# A nanobody against a Methylococcaceae ferredoxin

Target ferredoxin, possibly one domain of the protein: MAAITLLAQRQPGGTLERIQVRGRCPGRTLMDVIEQQGLRHRCVCRSGECGQCAVKVAILSREGAKRPQLHLGEAERKTLFAKGKLTRHQYASPILAYSAPIWRLACQYQVGEEDIVVAL

Starting nanobody (VHH): QVQLVETGGGLVQAGGSLRLSCAASGRSISPYYVAWFRQAPGTEREFVALIKEDGDTKYADSVKGRFVISRDNDKNMAYLQMNSLKSEDTAIYYCGAYLPLFDYPYDDPNNYDYWGQGTQVTVSS

A model of the two together, with the target as the first chain:
């Protein structure tokens, strides 16, 4: 089961809260995980078109593991680029070599086996 | 969990050179910023150098032109080449790792997720 850590500020300038997600998440999106923890979210579309669920995600790997490659669907890429969350270089390719935390749409992020840290 | 271990410290004469190593274990260091800080007795931990995951670097003014930071993600290592050492470079040097999920200042040691135990650098006159 993947370890998911959510980092949230409940108020502007407030203390960062670290939330370790416990329990099962198979087949769920990252948005489902966030909602399950009782955290507020403004996403209304769930289709990747509104961009209100944009979060920054880091994938944590074991030492010596190959760098993960990220596959972003066309709707997610277009929405993130329109919101200024992807550079032109990142937008140009549906496959990104993972080298830094990156913006994702939580409603489009299918939870997998990777350990992740998410900034809300 | 990332564990960081610094090596390469020691005693060196002024004008000399040392190369510090920061070995990471547990997880790949590749998504992290890696930085060196130093602390002399009675002072706060001071920023020295940073290398971002993409290779971009930053240096404190006091070491610019003399120190070179680098990383080797395949070996899970970062390095600090210290040249033209001065007595004021004497300190315990710490390697830190910062996961840049937020745009927090990289020169604030409180923003770093992991630290090594430090290695002593002593520059004699």
């Amino acid at each position: 089961m993947a370890a998911i850590t959510l980092l949230a500020q409940r108020q502007p300038g407030g203390t960062l809260e670290r939330i370790q997600v416990r329990g099962r998440c198979p087949g769920r999106t990252l948005m489902d995980v966030i909602e399950q923890q009782g955290l507020r979210h403004r996403c209304v579309c769930r289709s990747g078109e509104c961009g209100q669920c944009a979060v920054k995600v880091a994938i944590l790997s074991r030492e010596g593991a190959k760098r993960p490659q990220l596959h972003l669907g066309e709707a997610e890429r277009k929405t993130l680029f329109a919101k200024g969350k992807l550079t032109r270089h990142q937008y140009a390719s549906p496959i990104l070599a993972y080298s830094a935390p990156i913006w994702r749409l939580a409603c489009q992020y299918q939870v997998g086996e990777e350990d992740i840290v998410v900034a809300l | 969990q990332v564990q960081l271990v610094e090596t390469g410290g020691g005693l060196v004469q002024a004008g000399g050179s040392l190369r510090l190593s920061c070995a990471a274990s547990g997880r790949s260091i590749s998504p992290y910023y890696v930085a060196w800080f130093r602390q002399a007795p009675g002072t706060e931990r001071e920023f020295v150098a940073l290398i971002k995951e993409d290779g971009d670097t930053k240096y404190a003014d006091s070491v610019k032109g003399r120190f070179v930071i680098s990383r080797d993600n395949d070996k899970n290592m970062a390095y600090l080449q210290m040249n033209s050492l001065k007595s004021e470079d004497t300190a315990i040097y710490y390697c830190g790792a910062y996961l840049p999920l937020f745009d927090y200042p990289y020169d604030d040691p409180n923003n770093y997720d992991y630290w090594g135990q430090g290695t002593q650098v002593t520059v004699s006159s």

Residues are numbered sequentially along each chain, not by an antibody scheme. The site combined a largely hydrophobic strand surface of the target, including L7, K56 to L60, V117 and A119, with neighbouring loops. The binder's CDR3 lay across the strands, CDR1 ran beside target L60, S61 and E63, and CDR2 touched target A100.

All structures and binding outcomes here were computed, with no measurements behind them.

## CDR1 and the aromatic edge of CDR3

Adding R27I/Y32L to the binder was predicted to make binding far weaker. Binder R27 had rested against target L60 and formed a salt bridge with target D115, while binder Y32 only grazed L60. The variant could not be placed reliably on the target, so its contacts were unknown. Isoleucine cannot form the salt bridge, a plausible cost, but the swaps were not separated.

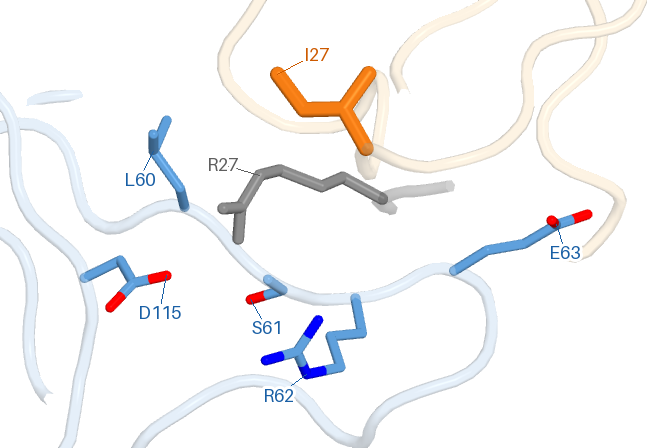
R27I near target L60, S61 and D115, with the old side chain in gray, the new one in orange and target residues in blue. Throughout, dashed lines are the polar contacts of just the one model drawn; the description keeps to bonds found in a majority of the models.

The computed verdict on Y32F/F102Y was a roughly equivalent binder. Binder F32 settled against target L60 more fully than the tyrosine had. Binder Y102 kept the phenylalanine's contacts with target L7, L16 and A119, and added hydrogen bonds to the backbone of target L7 and L120. These may only have repaid the cost of taking a hydroxyl out of water. Neither swap was kept.

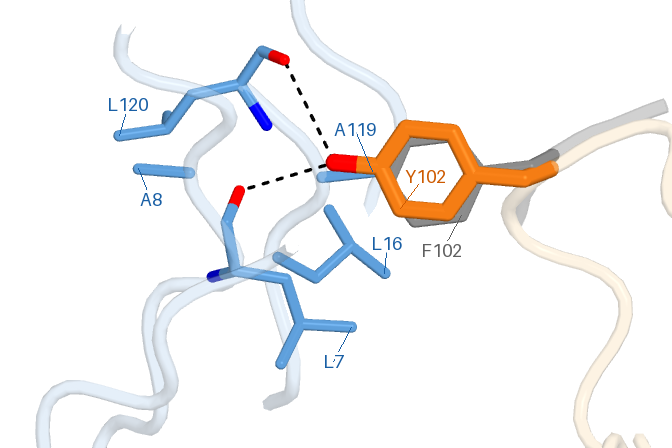
F102Y among target L7, L16, A119 and L120.

Introduced into the binder, E53D/F102Y lowered the predicted affinity. Binder D53 touched target A100 as E53 had, and binder Y102 retained the ring's packing while hydrogen bonding to the backbone of target L7. Elsewhere, binder L101 lost contact with target V57. Since F102Y had also appeared in a neutral pair, the shorter acid was a possible cause, though the contacts did not settle it.

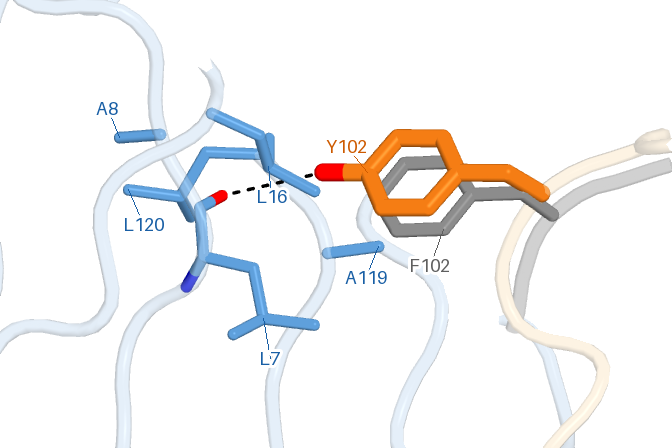
F102Y beside target L7, A8, L16 and A119.

## CDR3 on the strand surface

Following L101V, the modelled complex was less stable. Binder L101 had spanned target K56, V57, A58, V117 and A119, whereas valine reached only target P101 and A119. Binder L99 picked up target L60, but binder S28 lost its packing against target S61. The shorter, beta-branched side chain probably covered too little of the strands. The starting design remained the running best.

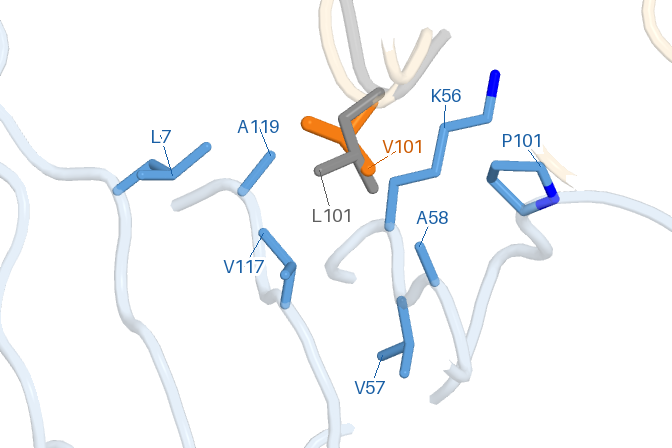
L101V with target K56, V57, A58, P101, V117 and A119.

## CDR1 along the target loop

According to the prediction, S28Y/E53T bound the target better than the running best. Binder Y28 preserved the serine's packing and backbone-to-backbone hydrogen bond with target S61, then extended along target R62 and E63 and hydrogen bonded to the backbone of target G64. Binder T53 touched target A100, as E53 had. Nearby, binder R27 gained contact with target S61, binder Y32 with target L60, and binder N76 formed a hydrogen bond to target E63.

The tyrosine's wider reach seemed the likelier source of the gain, although neither swap was tested alone. Both were carried forward.

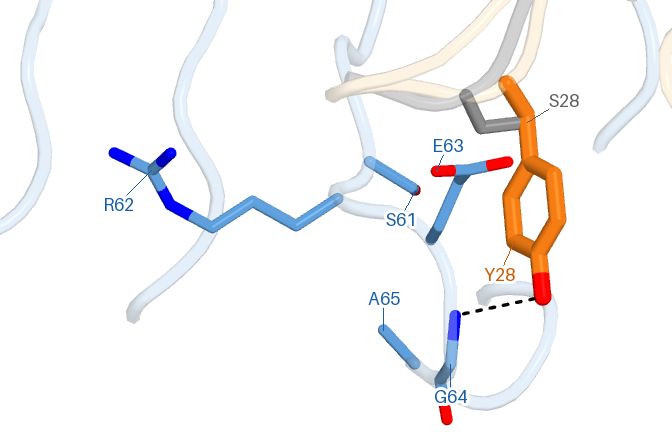
S28Y along target S61, R62, E63, G64 and A65.

Against the running best, Y28W/Y32S lost heavily on predicted affinity. Binder W28 held on to target S61 and bonded to the backbone of target R62, but gave up the packing along target R62 and E63 and the bond to G64. Binder S32 made no lasting contact where Y32 had met target L60. A poorly fitting indole, the missing ring at position 32, or both could have been responsible.

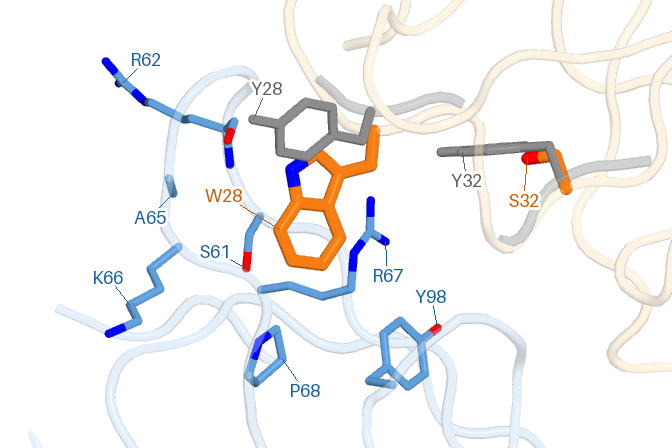
Y28W/Y32S with target S61, R62, A65, R67 and Y98.

Adding S30D was expected to make binding tighter. Binder S30 had only brushed target S99, but aspartate lay against target R67 and Y98 and formed a salt bridge with R67. Binder Y28 also gained contact with R67 and a hydrogen bond to the backbone of target A65, while the backbone of binder N73 bonded to R67. The negative charge appeared to hold the target arginine where other binder residues could engage it. S30D joined S28Y/E53T in the running best.

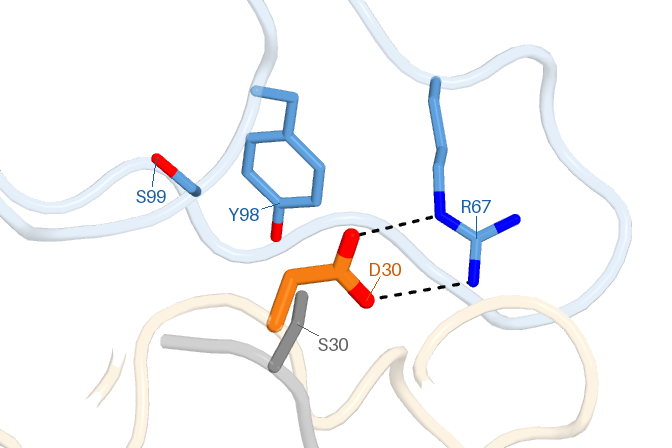
S30D beside target R67, Y98 and S99.

## Around target K56, A100 and P101

For P100W, the computed verdict was an impaired binder. Binder P100 had sat against target P101, with its backbone hydrogen bonded to target K56. Tryptophan, despite its size, only skimmed those residues, and the bond disappeared. Proline restricts the backbone and may have kept its carbonyl pointing toward the lysine.

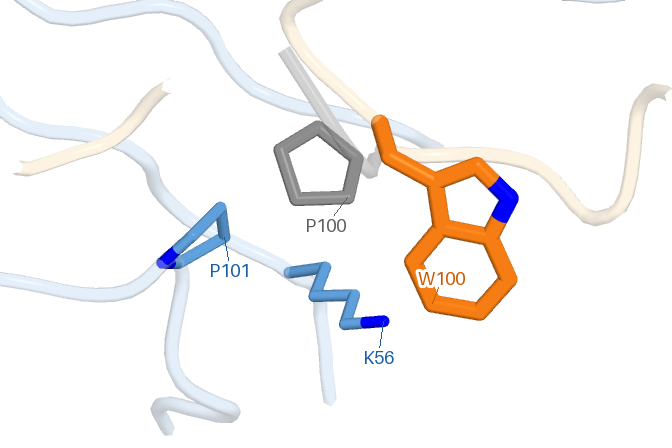
P100W near target K56 and P101.

Introduced into the binder, T53W compromised the predicted affinity. Tryptophan touched target A100 just as threonine had and found no further partner. Meanwhile, the backbone hydrogen bond from binder P100 to target K56 was lost, suggesting that extra bulk in CDR2 disturbed the seating of CDR3. T53 stayed.

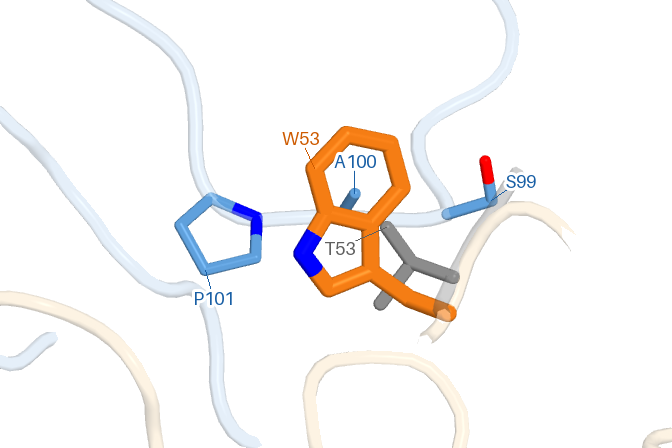
T53W next to target S99, A100 and P101.

## The CDR1 and CDR3 contact patches

Following Y28S/T53E, the modelled complex was far less stable. These swaps restored the starting residues while leaving D30 in place. Binder S28 kept its interactions with target S61 but lost the tyrosine's hold on target R62 to A65 and R67, and binder E53 still met target A100. Binder G26 lost its backbone pairing with target E63, and binder R27 lost its bond to the target L60 backbone and its contact with S61.

A new salt bridge from binder D74 to target R67 and contact from binder L101 to target V57 did not compensate. The changes suggested that Y28 helped seat CDR1, though position 53 had again changed with it.

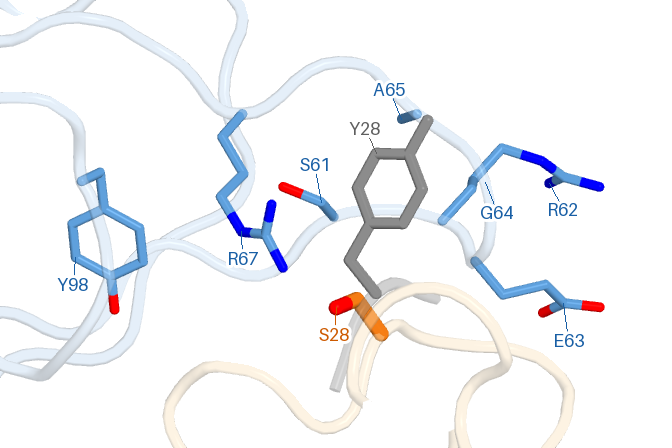
Y28S alongside target S61 to A65, R67 and Y98.

According to the prediction, L99S bound far worse than the running best. Binder L99 had covered the hydrophobic patch formed by target A58, L60 and V117, and serine made no persistent contact with the target. A small polar side chain probably left this patch uncovered, forfeiting the benefit of burying it.

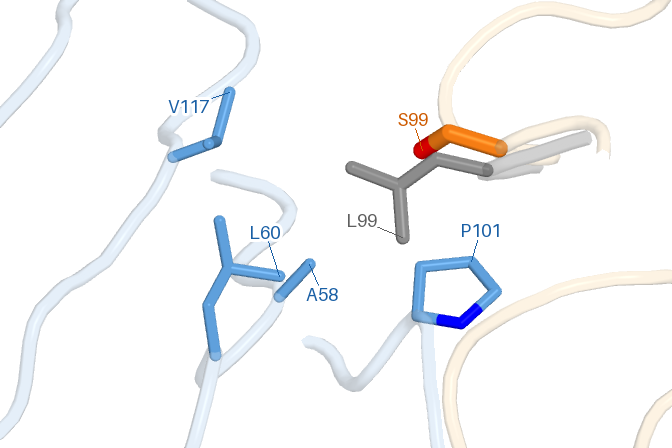
L99S facing target A58, L60 and V117.

Against the running best, Y28F/P100I lost by a wide margin on computed affinity. Binder F28 kept the backbone pairing with target S61 and packed broadly, now against target A65 and Y98 as well. Lacking the hydroxyl, however, it made no hydrogen bonds to the backbone of target G64 and A65. Binder I100 lost the proline's bond to target K56 and scarcely reached target P101. Either swap could have accounted for the drop.

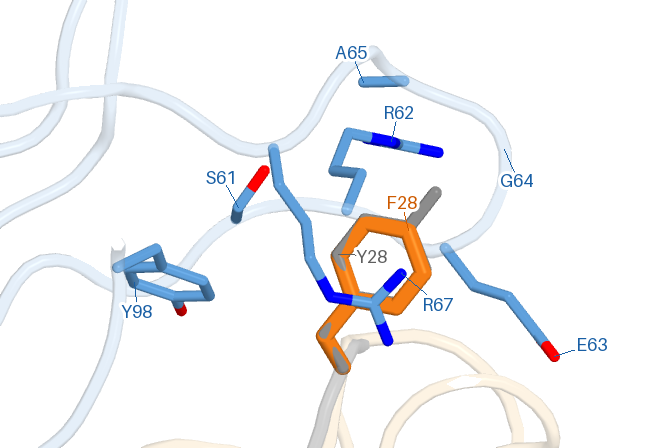
Y28F with target S61 to A65, R67 and Y98.

Adding L99Y was predicted to make binding much weaker. Tyrosine still met target L60 and V117 but no longer A58. In CDR1, binder R27 lost contact with target S61, and binder Y32 with target L60. The long, flat ring may have fitted the patch poorly and shifted the neighbouring loop. Together with L99S, this suggested that the position needed both hydrophobicity and a particular size.

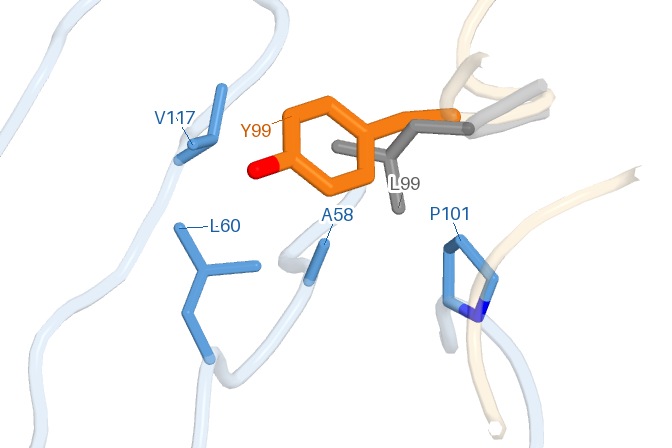
L99Y over target A58, L60, P101 and V117.

The predicted verdict on R27V was an impaired binder. Binder R27 had lain along target L60 and S61, hydrogen bonded to the L60 backbone and paired with target D115. Valine retained only the S61 contact. This single swap supported the inference from R27I/Y32L that a short hydrophobic residue could not supply arginine's reach and charge.

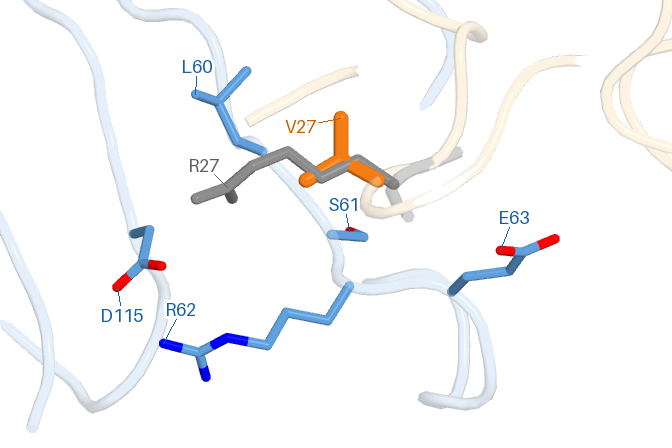
R27V near target L60, S61 and D115.

Introduced together, L99M/L101D sharply reduced the predicted affinity. Binder L99 had covered target A58, L60 and V117, and binder L101 had covered target K56, P101, V117 and A119. No trustworthy bound arrangement emerged for the variant. Burying a carboxylate on this mostly nonpolar surface was a plausible penalty, but methionine's share remained unknown.

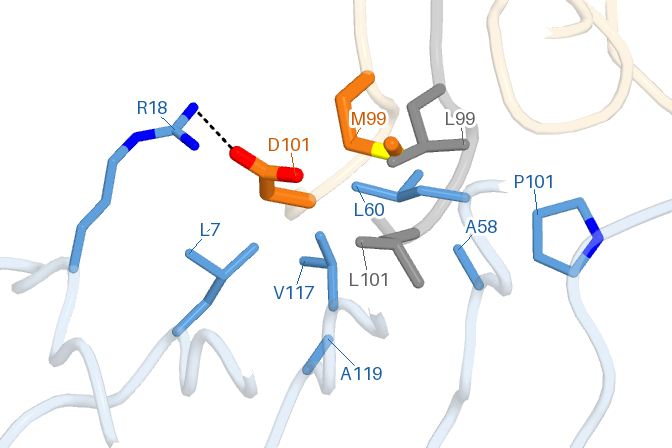
L99M/L101D with target A58, L60, P101, V117 and A119.

Following D30N/P100A, the modelled complex was less stable. Neutral binder N30 lost the salt bridge to target R67 and only brushed target Y98, S99 and A100. Binder Y28 let go of target A65 and R67, and binder P31 of target Y98, although binder D74 now paired with R67. Alanine at binder position 100 kept contact with target P101 but lost the backbone bond to target K56. Each swap removed a polar interaction, so neither could be singled out, and neither was kept.

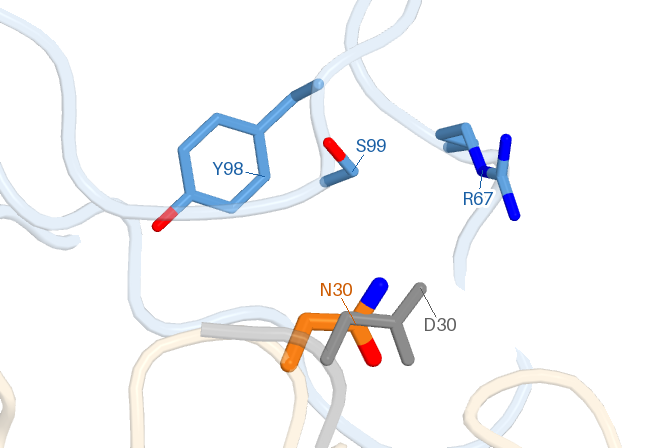
D30N beside target R67, Y98 and S99.

## The whole interface

The best design overall carried S28Y/S30D/E53T. It was predicted to bind far better than the starting nanobody, with moderate confidence in the modelled interface.

Final nanobody: QVQLVETGGGLVQAGGSLRLSCAASGRYIDPYYVAWFRQAPGTEREFVALIKTDGDTKYADSVKGRFVISRDNDKNMAYLQMNSLKSEDTAIYYCGAYLPLFDYPYDDPNNYDYWGQGTQVTVSS

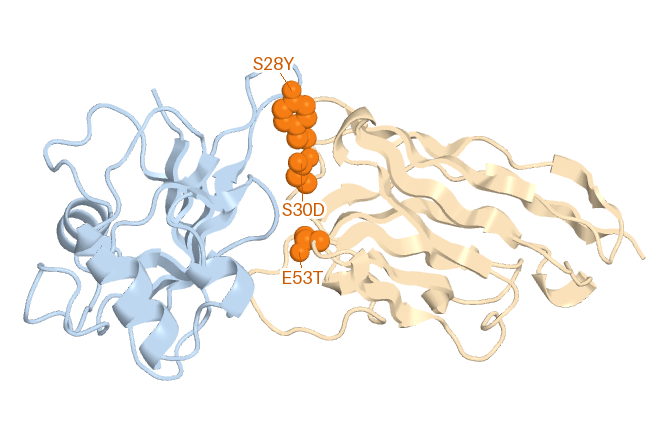
The final complex, with the target in pale blue, the binder in pale orange and the S28Y/S30D/E53T side chains as orange spheres.

In CDR1, the predictions favored complementary charges and hydrogen bonds to the target backbone. Binder R27 paired with target D115, binder D30 paired with target R67, and binder Y28 lay along the loop, bonding to target G64 and A65. An aromatic ring at binder position 32 met target L60.

In CDR3, they favored well-fitted hydrophobic side chains: leucines at binder positions 99 and 101 to cover the strands, with proline between them presenting its backbone to target K56. Binder F102 covered target L7, L16 and A119, where tyrosine showed no clear advantage. In CDR2, threonine sufficed at position 53, though its own benefit was not established.

The predictions argued against removing the CDR1 charges, replacing P100, putting a bulky ring at 53 or 99, and making either leucine smaller or polar. Changes to Y28 and nonaromatic residues at 32 also fared poorly, but that evidence, like the evidence against D30N, came only from paired swaps.